# Nanobody variants against a CS domain-containing protein

The target is a CS domain-containing protein from Echinostomatoidea.

Target sequence: MAQSKEATVPNYGILEPSSDTVILNLSIRGVKPAPKLTFFKNSSEAANGDILIDFKEKEFRFEFIGRNELANKRYRLRLCDLPGDLNTGRCKYKVIKDSVLIVLKKKDSSRAWLSDISSLDPVDDD

Starting nanobody (numbered sequentially, as is the target): QVQLQESGGGLVQPGGSLRLSCAASGLTSSILDMGWFRQAPGKEREFVAMIILVGDYTDYADSVKGRFTISRDNGKNTVYLQMDSLKPEDTAVYYCAAALELPDYRDDESEYDSWGQGTQVTVSS

All structures and binding effects here are estimates from computer modelling, and none has been measured.

## D104N

With D104N, the binder is predicted to hold about as tightly as the template, the best design so far and at this point the starting nanobody. In CDR3, D104 only grazes target residues F40, K41, N42 and K92. Asparagine keeps the shape but drops the charge. It makes a backbone hydrogen bond with target S43, while binder Y105 gains a hydrogen bond to the backbone of target K41. These bonds bring no clear benefit, and D104 stays.

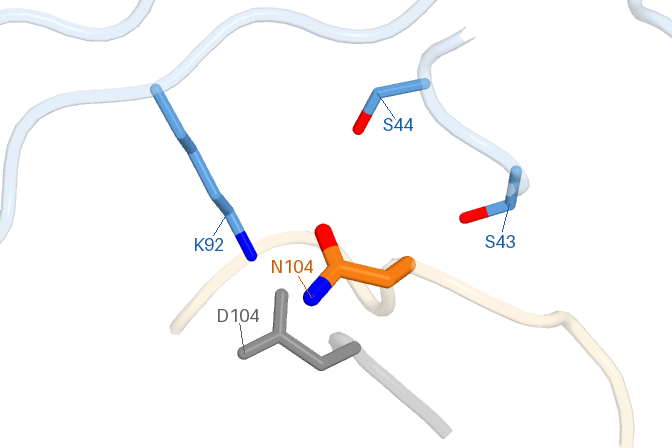
D104N near target S43, S44 and K92, with the old side chain in gray, the new one in orange and target residues in blue. These views use one predicted model apiece and draw its polar contacts as dashes; a bond that most other predictions lack is treated as absent in the text.

## S30D

In silico, the S30D variant's affinity is on par with the template's. This CDR1 position brushes target S18 whether it holds serine or aspartate, so the new charge seems to find no partner. Elsewhere, binder Y57 comes to rest against target K97, but the template is unchanged.

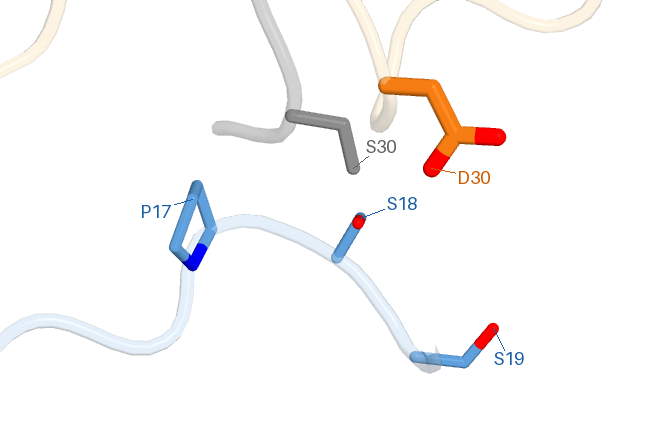
S30D beside target P17, S18 and S19.

## P103Y

For this binder, P103Y is predicted to hinder binding. P103 in CDR3 has no lasting contact with the target, and the tyrosine variant cannot be placed on the target reliably. Lost contacts therefore do not explain the result. A large aromatic ring may be hard to accommodate at this point in the loop, and P103 is kept.

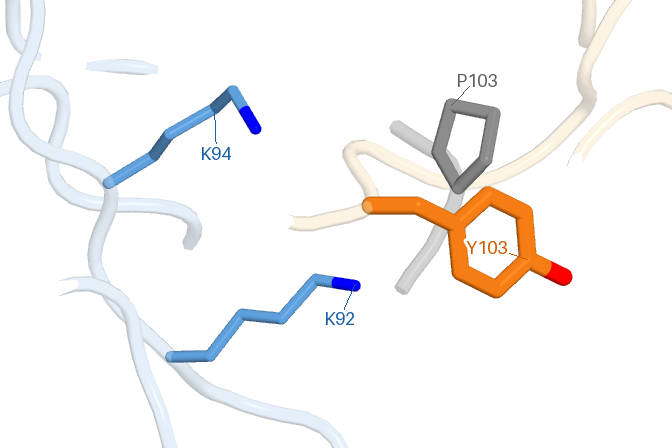
P103Y with target K92 and K94.

## D59E and E101Y

With D59E and E101Y together, the binder is expected to be looser than the template, and its position on the target becomes uncertain. D59 in CDR2 has no persistent target contact, whereas E101 in CDR3 forms salt bridges with target R90 and K105. Tyrosine cannot supply the negative charge for these pairings. That is the likelier cause, although the two replacements are not separated, and neither is adopted.

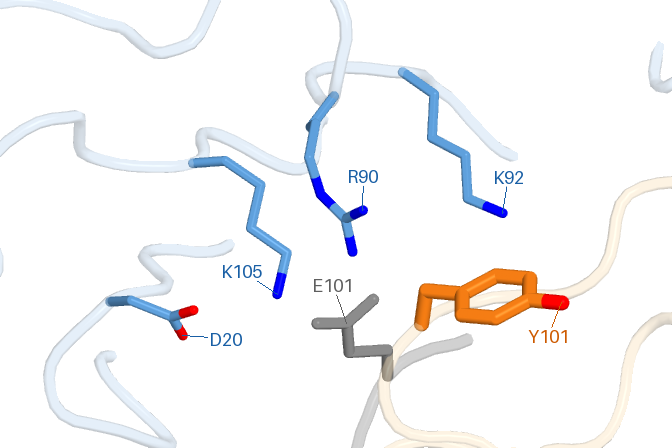
E101Y among target D20, R90, K92 and K105.

## D59N and L102F

The computed affinity of the D59N and L102F variant falls below the template's. In CDR3, L102 makes a backbone hydrogen bond with target K92 and lies against target L101. The variant has no dependable binding geometry. A rigid phenyl ring may fit poorly where leucine sits, though removing the charge at binder position 59 could also matter. Both replacements are set aside.

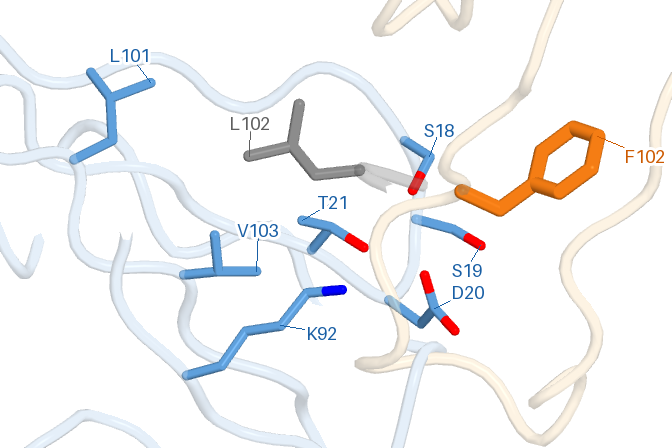
L102F overlaid on the template's pose, with target S18, S19, D20, T21, K92, L101 and V103.

## S29D

S29D is predicted to be roughly neutral for binding. Serine and aspartate at this CDR1 position both just skim target P17. A small charged group is probably tolerated because it lies at the rim of the interface, where water can reach it. The template keeps S29.

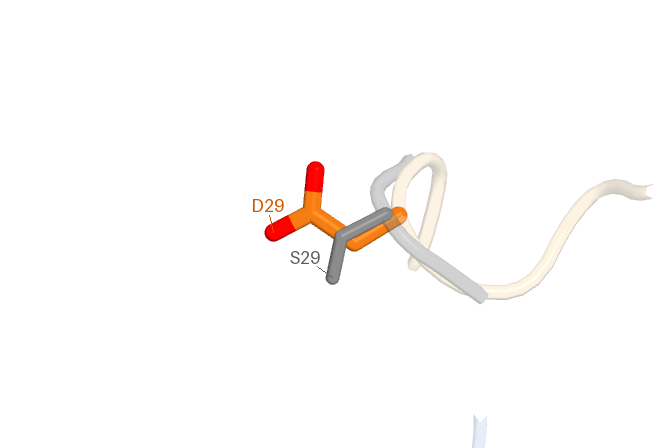
S29D, with no target residue close enough to be drawn.

## Y57K

With Y57K, the binder is predicted to be looser than the template. Y57 in CDR2 rests on target I96, a hydrophobic side chain on a strand, and the lysine variant settles into no clear position. Lysine gives up the broad ring surface and brings a positive charge near target K94 and K97. Either effect could be costly, and Y57 stays.

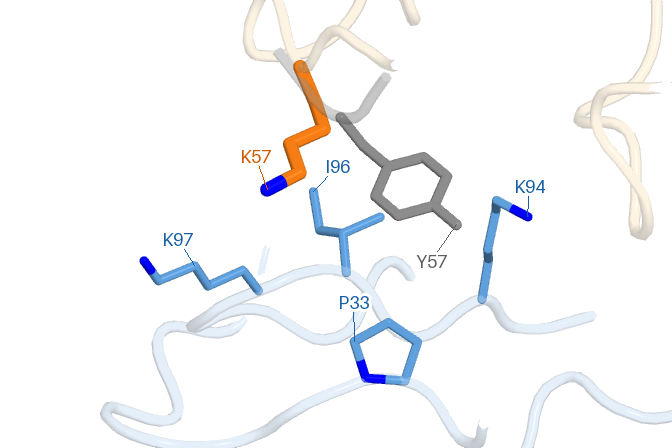
Y57K with target P33, K94, I96 and K97.

## L102D

In the model, the L102D variant's affinity declines relative to the template. Leucine's contact with target L101 and its backbone bond with target K92 give way to an unresolved interface. Although target lysines are close by, aspartate probably pays heavily for shedding water beside nonpolar side chains. The replacement is dropped.

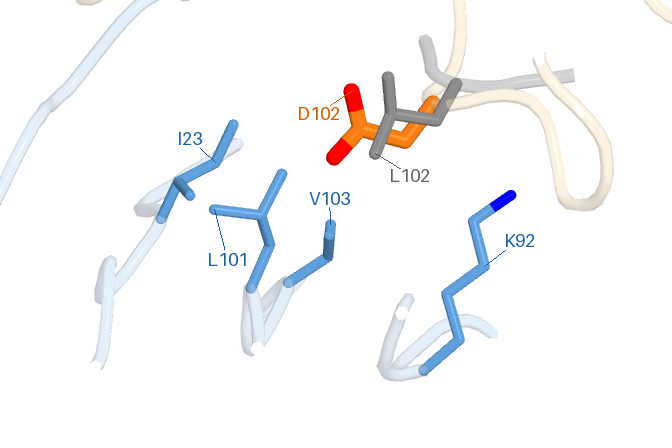
L102D among target I23, K92, L101 and V103.

## S30R

For this binder, S30R is expected to make little difference to binding. The long arginine leans on target S18, which serine only brushes, and binder Y105 gains a hydrogen bond to the backbone of target K41. With both charges tolerated and neither rewarded, binder position 30 looks peripheral. S30 remains.

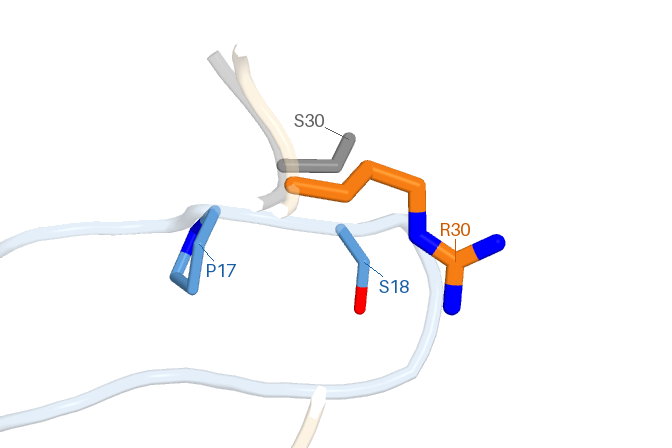
S30R beside target P17 and S18.

## I52M and Y105R

With I52M and Y105R, the binder is modelled as looser than the template. I52 in CDR2 lies against target K94, and Y105 in CDR3 against target F40, but the variant has no trustworthy placement. Methionine is more flexible than isoleucine, while arginine trades an aromatic ring for a positive charge beside target K41. Either could be responsible, and neither is kept.

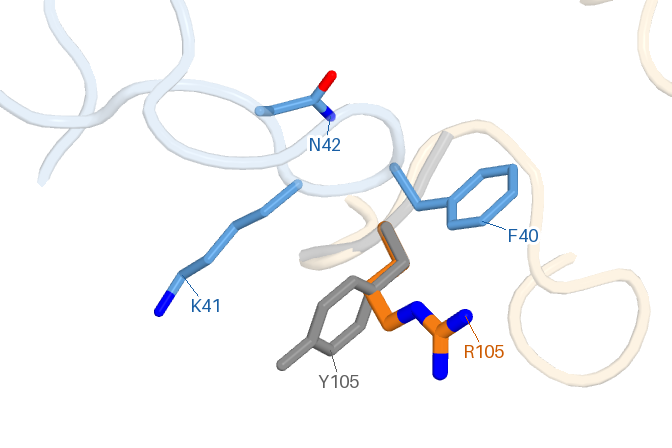
Y105R overlaid on the template's pose, with target F40, K41 and N42.

## Y57D and E101K

In silico, the affinity of the Y57D and E101K variant drops below the template's, and its binding mode is undefined. Aspartate removes the ring that covers target I96. Lysine reverses the charge facing target R90 and K105, so that attraction presumably becomes repulsion. The share of each replacement is unknown, and the template stands.

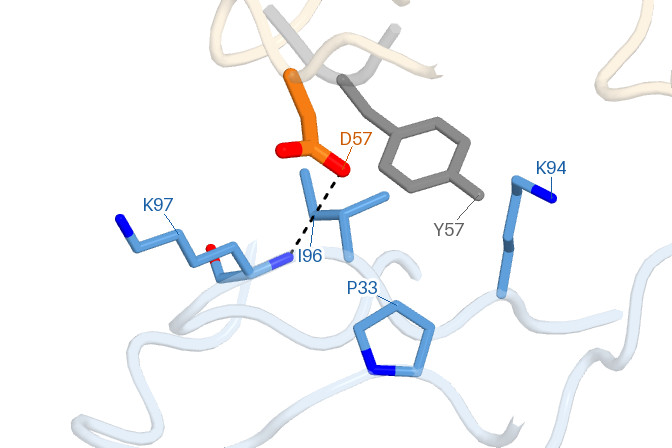
Y57D with target P33, K94, I96 and K97.

## L102S

L102S is predicted to hinder binding, and the model finds no convincing arrangement for the complex. Serine could in principle keep the backbone bond with target K92, but it is too small and polar to replace leucine against target L101. Together with L102D, this suggests that the position needs nonpolar bulk. L102 is retained.

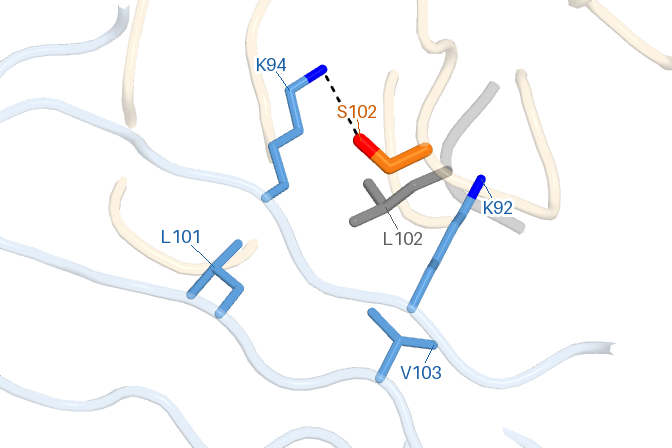
L102S among target K92, K94, L101 and V103.

## Y57F and L102F

With Y57F and L102F, the binder is expected to be looser than the template. Y57F removes only the hydroxyl from the ring on target I96, while L102F enlarges the side chain on target L101. Again no reliable complex emerges. Both variants containing F102 fare poorly, which points toward a shape mismatch, but neither tests it alone. The template is unchanged.

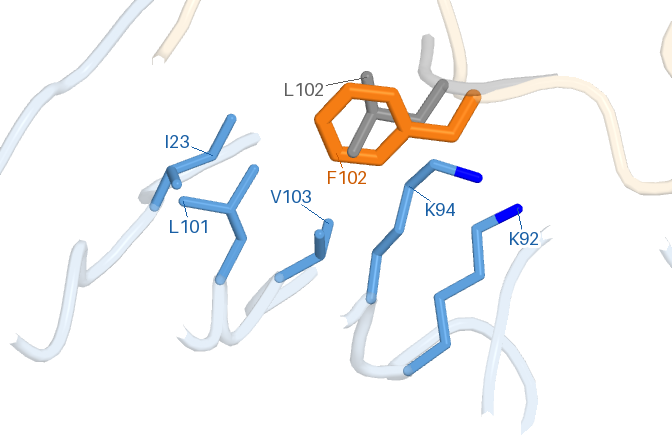
L102F among target I23, K92, K94, L101 and V103.

## S29F and D59S

The S29F and D59S variant has a lower computed affinity than the template, and its docking is uncertain. Binder S29 only skims target P17 and binder D59 has no regular partner, so the contacts offer little explanation. Neither replacement is carried forward.

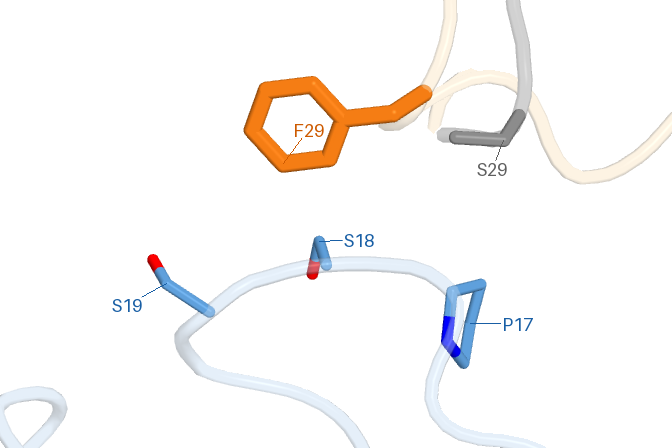
S29F beside target P17, S18 and S19.

## P103V

For this binder, P103V is predicted to help binding. Where proline has no lasting contact, valine makes a backbone hydrogen bond with target K94, a strand residue. Unlike proline, valine has a backbone NH, and its branched side chain favors an extended chain. Tyrosine also has that NH, so valine's compact shape probably matters too. This variant becomes the template.

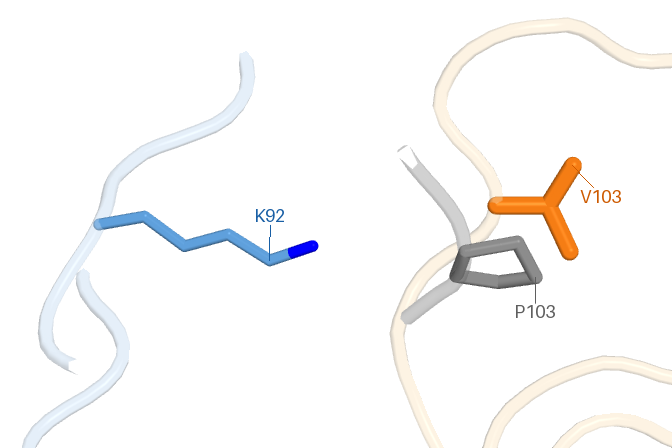
P103V beside target K92.

## G55A and L102I

With G55A and L102I added, the binder is predicted to be tighter than the template. In CDR2, G55 grazes target N25, and alanine extends this light touch to target I96. In the template, binder L102 lies against target K94, L101 and V103. Isoleucine keeps the contacts with target K94 and V103 and the backbone bond with K92, but exchanges target L101 for I23.

The neighbors adjust as well. Binder I52 now meets target L101, binder D104 gains a backbone hydrogen bond with target K94, and binder L32 and V54 leave target I23. Isoleucine branches closer to the backbone than leucine and may seat CDR3 better along the strand, while alanine may stiffen CDR2. The gain belongs to the pair, and both enter the template.

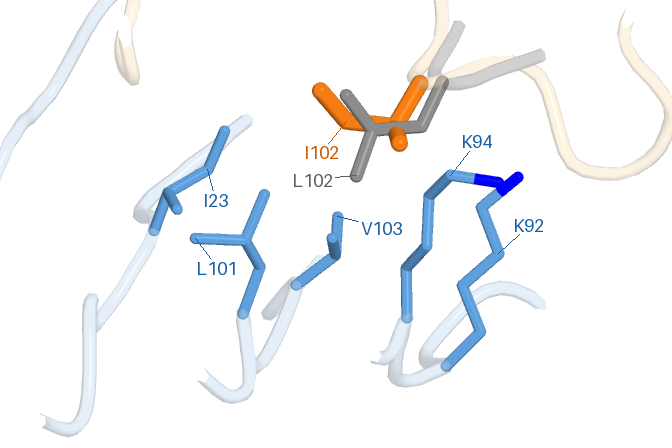
L102I among target I23, K92, K94, L101 and V103.

## V103W

In silico, the V103W variant's affinity falls far below the template's. Tryptophan keeps valine's backbone bond with target K94. Binder Y105 even gains contact with target N42, and binder D107 meets target K36 and forms a salt bridge with it. These contacts do not account for the large loss. As with tyrosine here, a bulky ring may strain the loop, and the binder keeps V103.

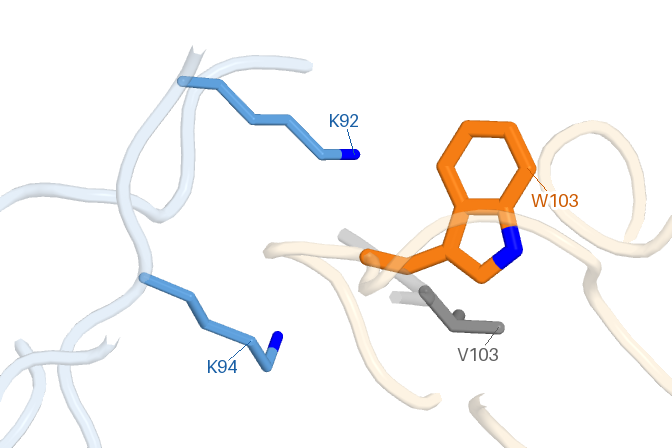
V103W with target K92 and K94.

## I102L and Y105R

Together, I102L and Y105R are predicted to hinder binding. Leucine keeps the backbone bond with target K92 and the contacts with target K94 and V103, but shifts from target I23 back to L101, and binder L32 returns to I23. In the template, Y105 lies against target K36 and K41, whereas arginine reaches only K41. Binder D104 also loses its salt bridge with target K92 and its backbone bond with K94.

This reverses several changes that accompany I102, although a positive charge among target lysines could be just as harmful. Neither replacement is adopted.

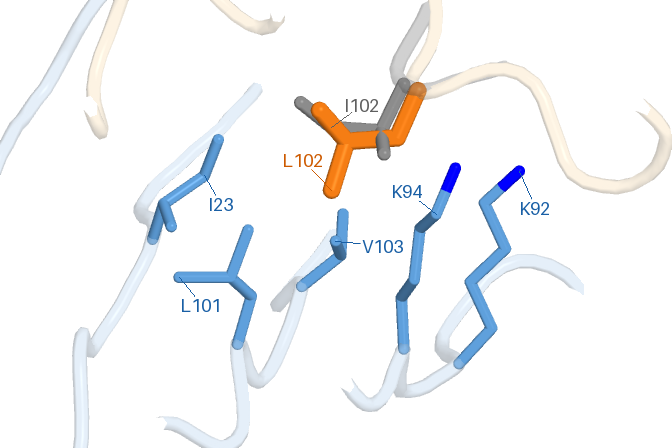
I102L among target I23, K92, K94, L101 and V103.

## The resulting design

The best design carries G55A, L102I and P103V. It is predicted to bind far better than the starting nanobody, with moderate confidence in the modelled interface.

Final sequence: QVQLQESGGGLVQPGGSLRLSCAASGLTSSILDMGWFRQAPGKEREFVAMIILVADYTDYADSVKGRFTISRDNGKNTVYLQMDSLKPEDTAVYYCAAALEIVDYRDDESEYDSWGQGTQVTVSS

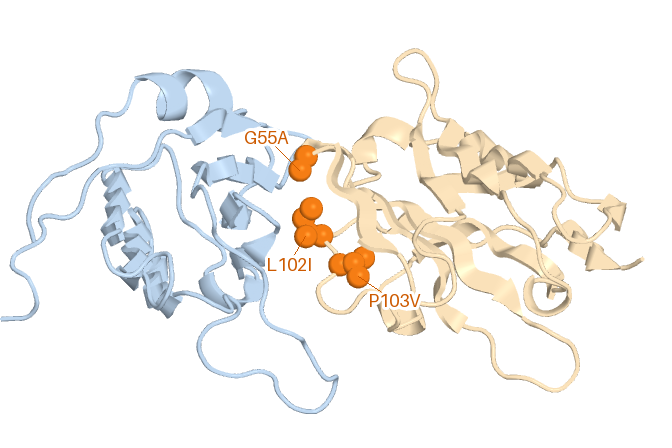
The whole final complex, with the target in pale blue, the binder in pale orange and the side chains that differ from the start as orange spheres.

## What this target wants from a binder

The predictions favor a CDR3 that hydrogen bonds through its backbone along the target strand bearing K92 and K94. Binder position 102 suits a branched aliphatic side chain, with isoleucine in the best design covering target I23, K94 and V103. Position 103 suits compact valine. Acidic residues flank this pair, with binder E101 meeting target R90 and K105, and binder D104 meeting target K92. Binder Y105 rests against target K36 and K41.

The other loops supply mostly nonpolar surface. Binder I52 lies on target K94 and L101, V54 on target L15 and P17, Y57 on target I96 and K97, and L32 on target P17. Alanine at binder position 55 is favored in company with I102.

On the binder, the predictions argue against small polar or acidic residues at 102, large aromatics at 103 and lysine at 57. Evidence from paired replacements also cautions against phenylalanine at 102, arginine at 105 and loss of the acid at 101. Adding charge at the rim, at binder positions 29 and 30, is predicted to gain little.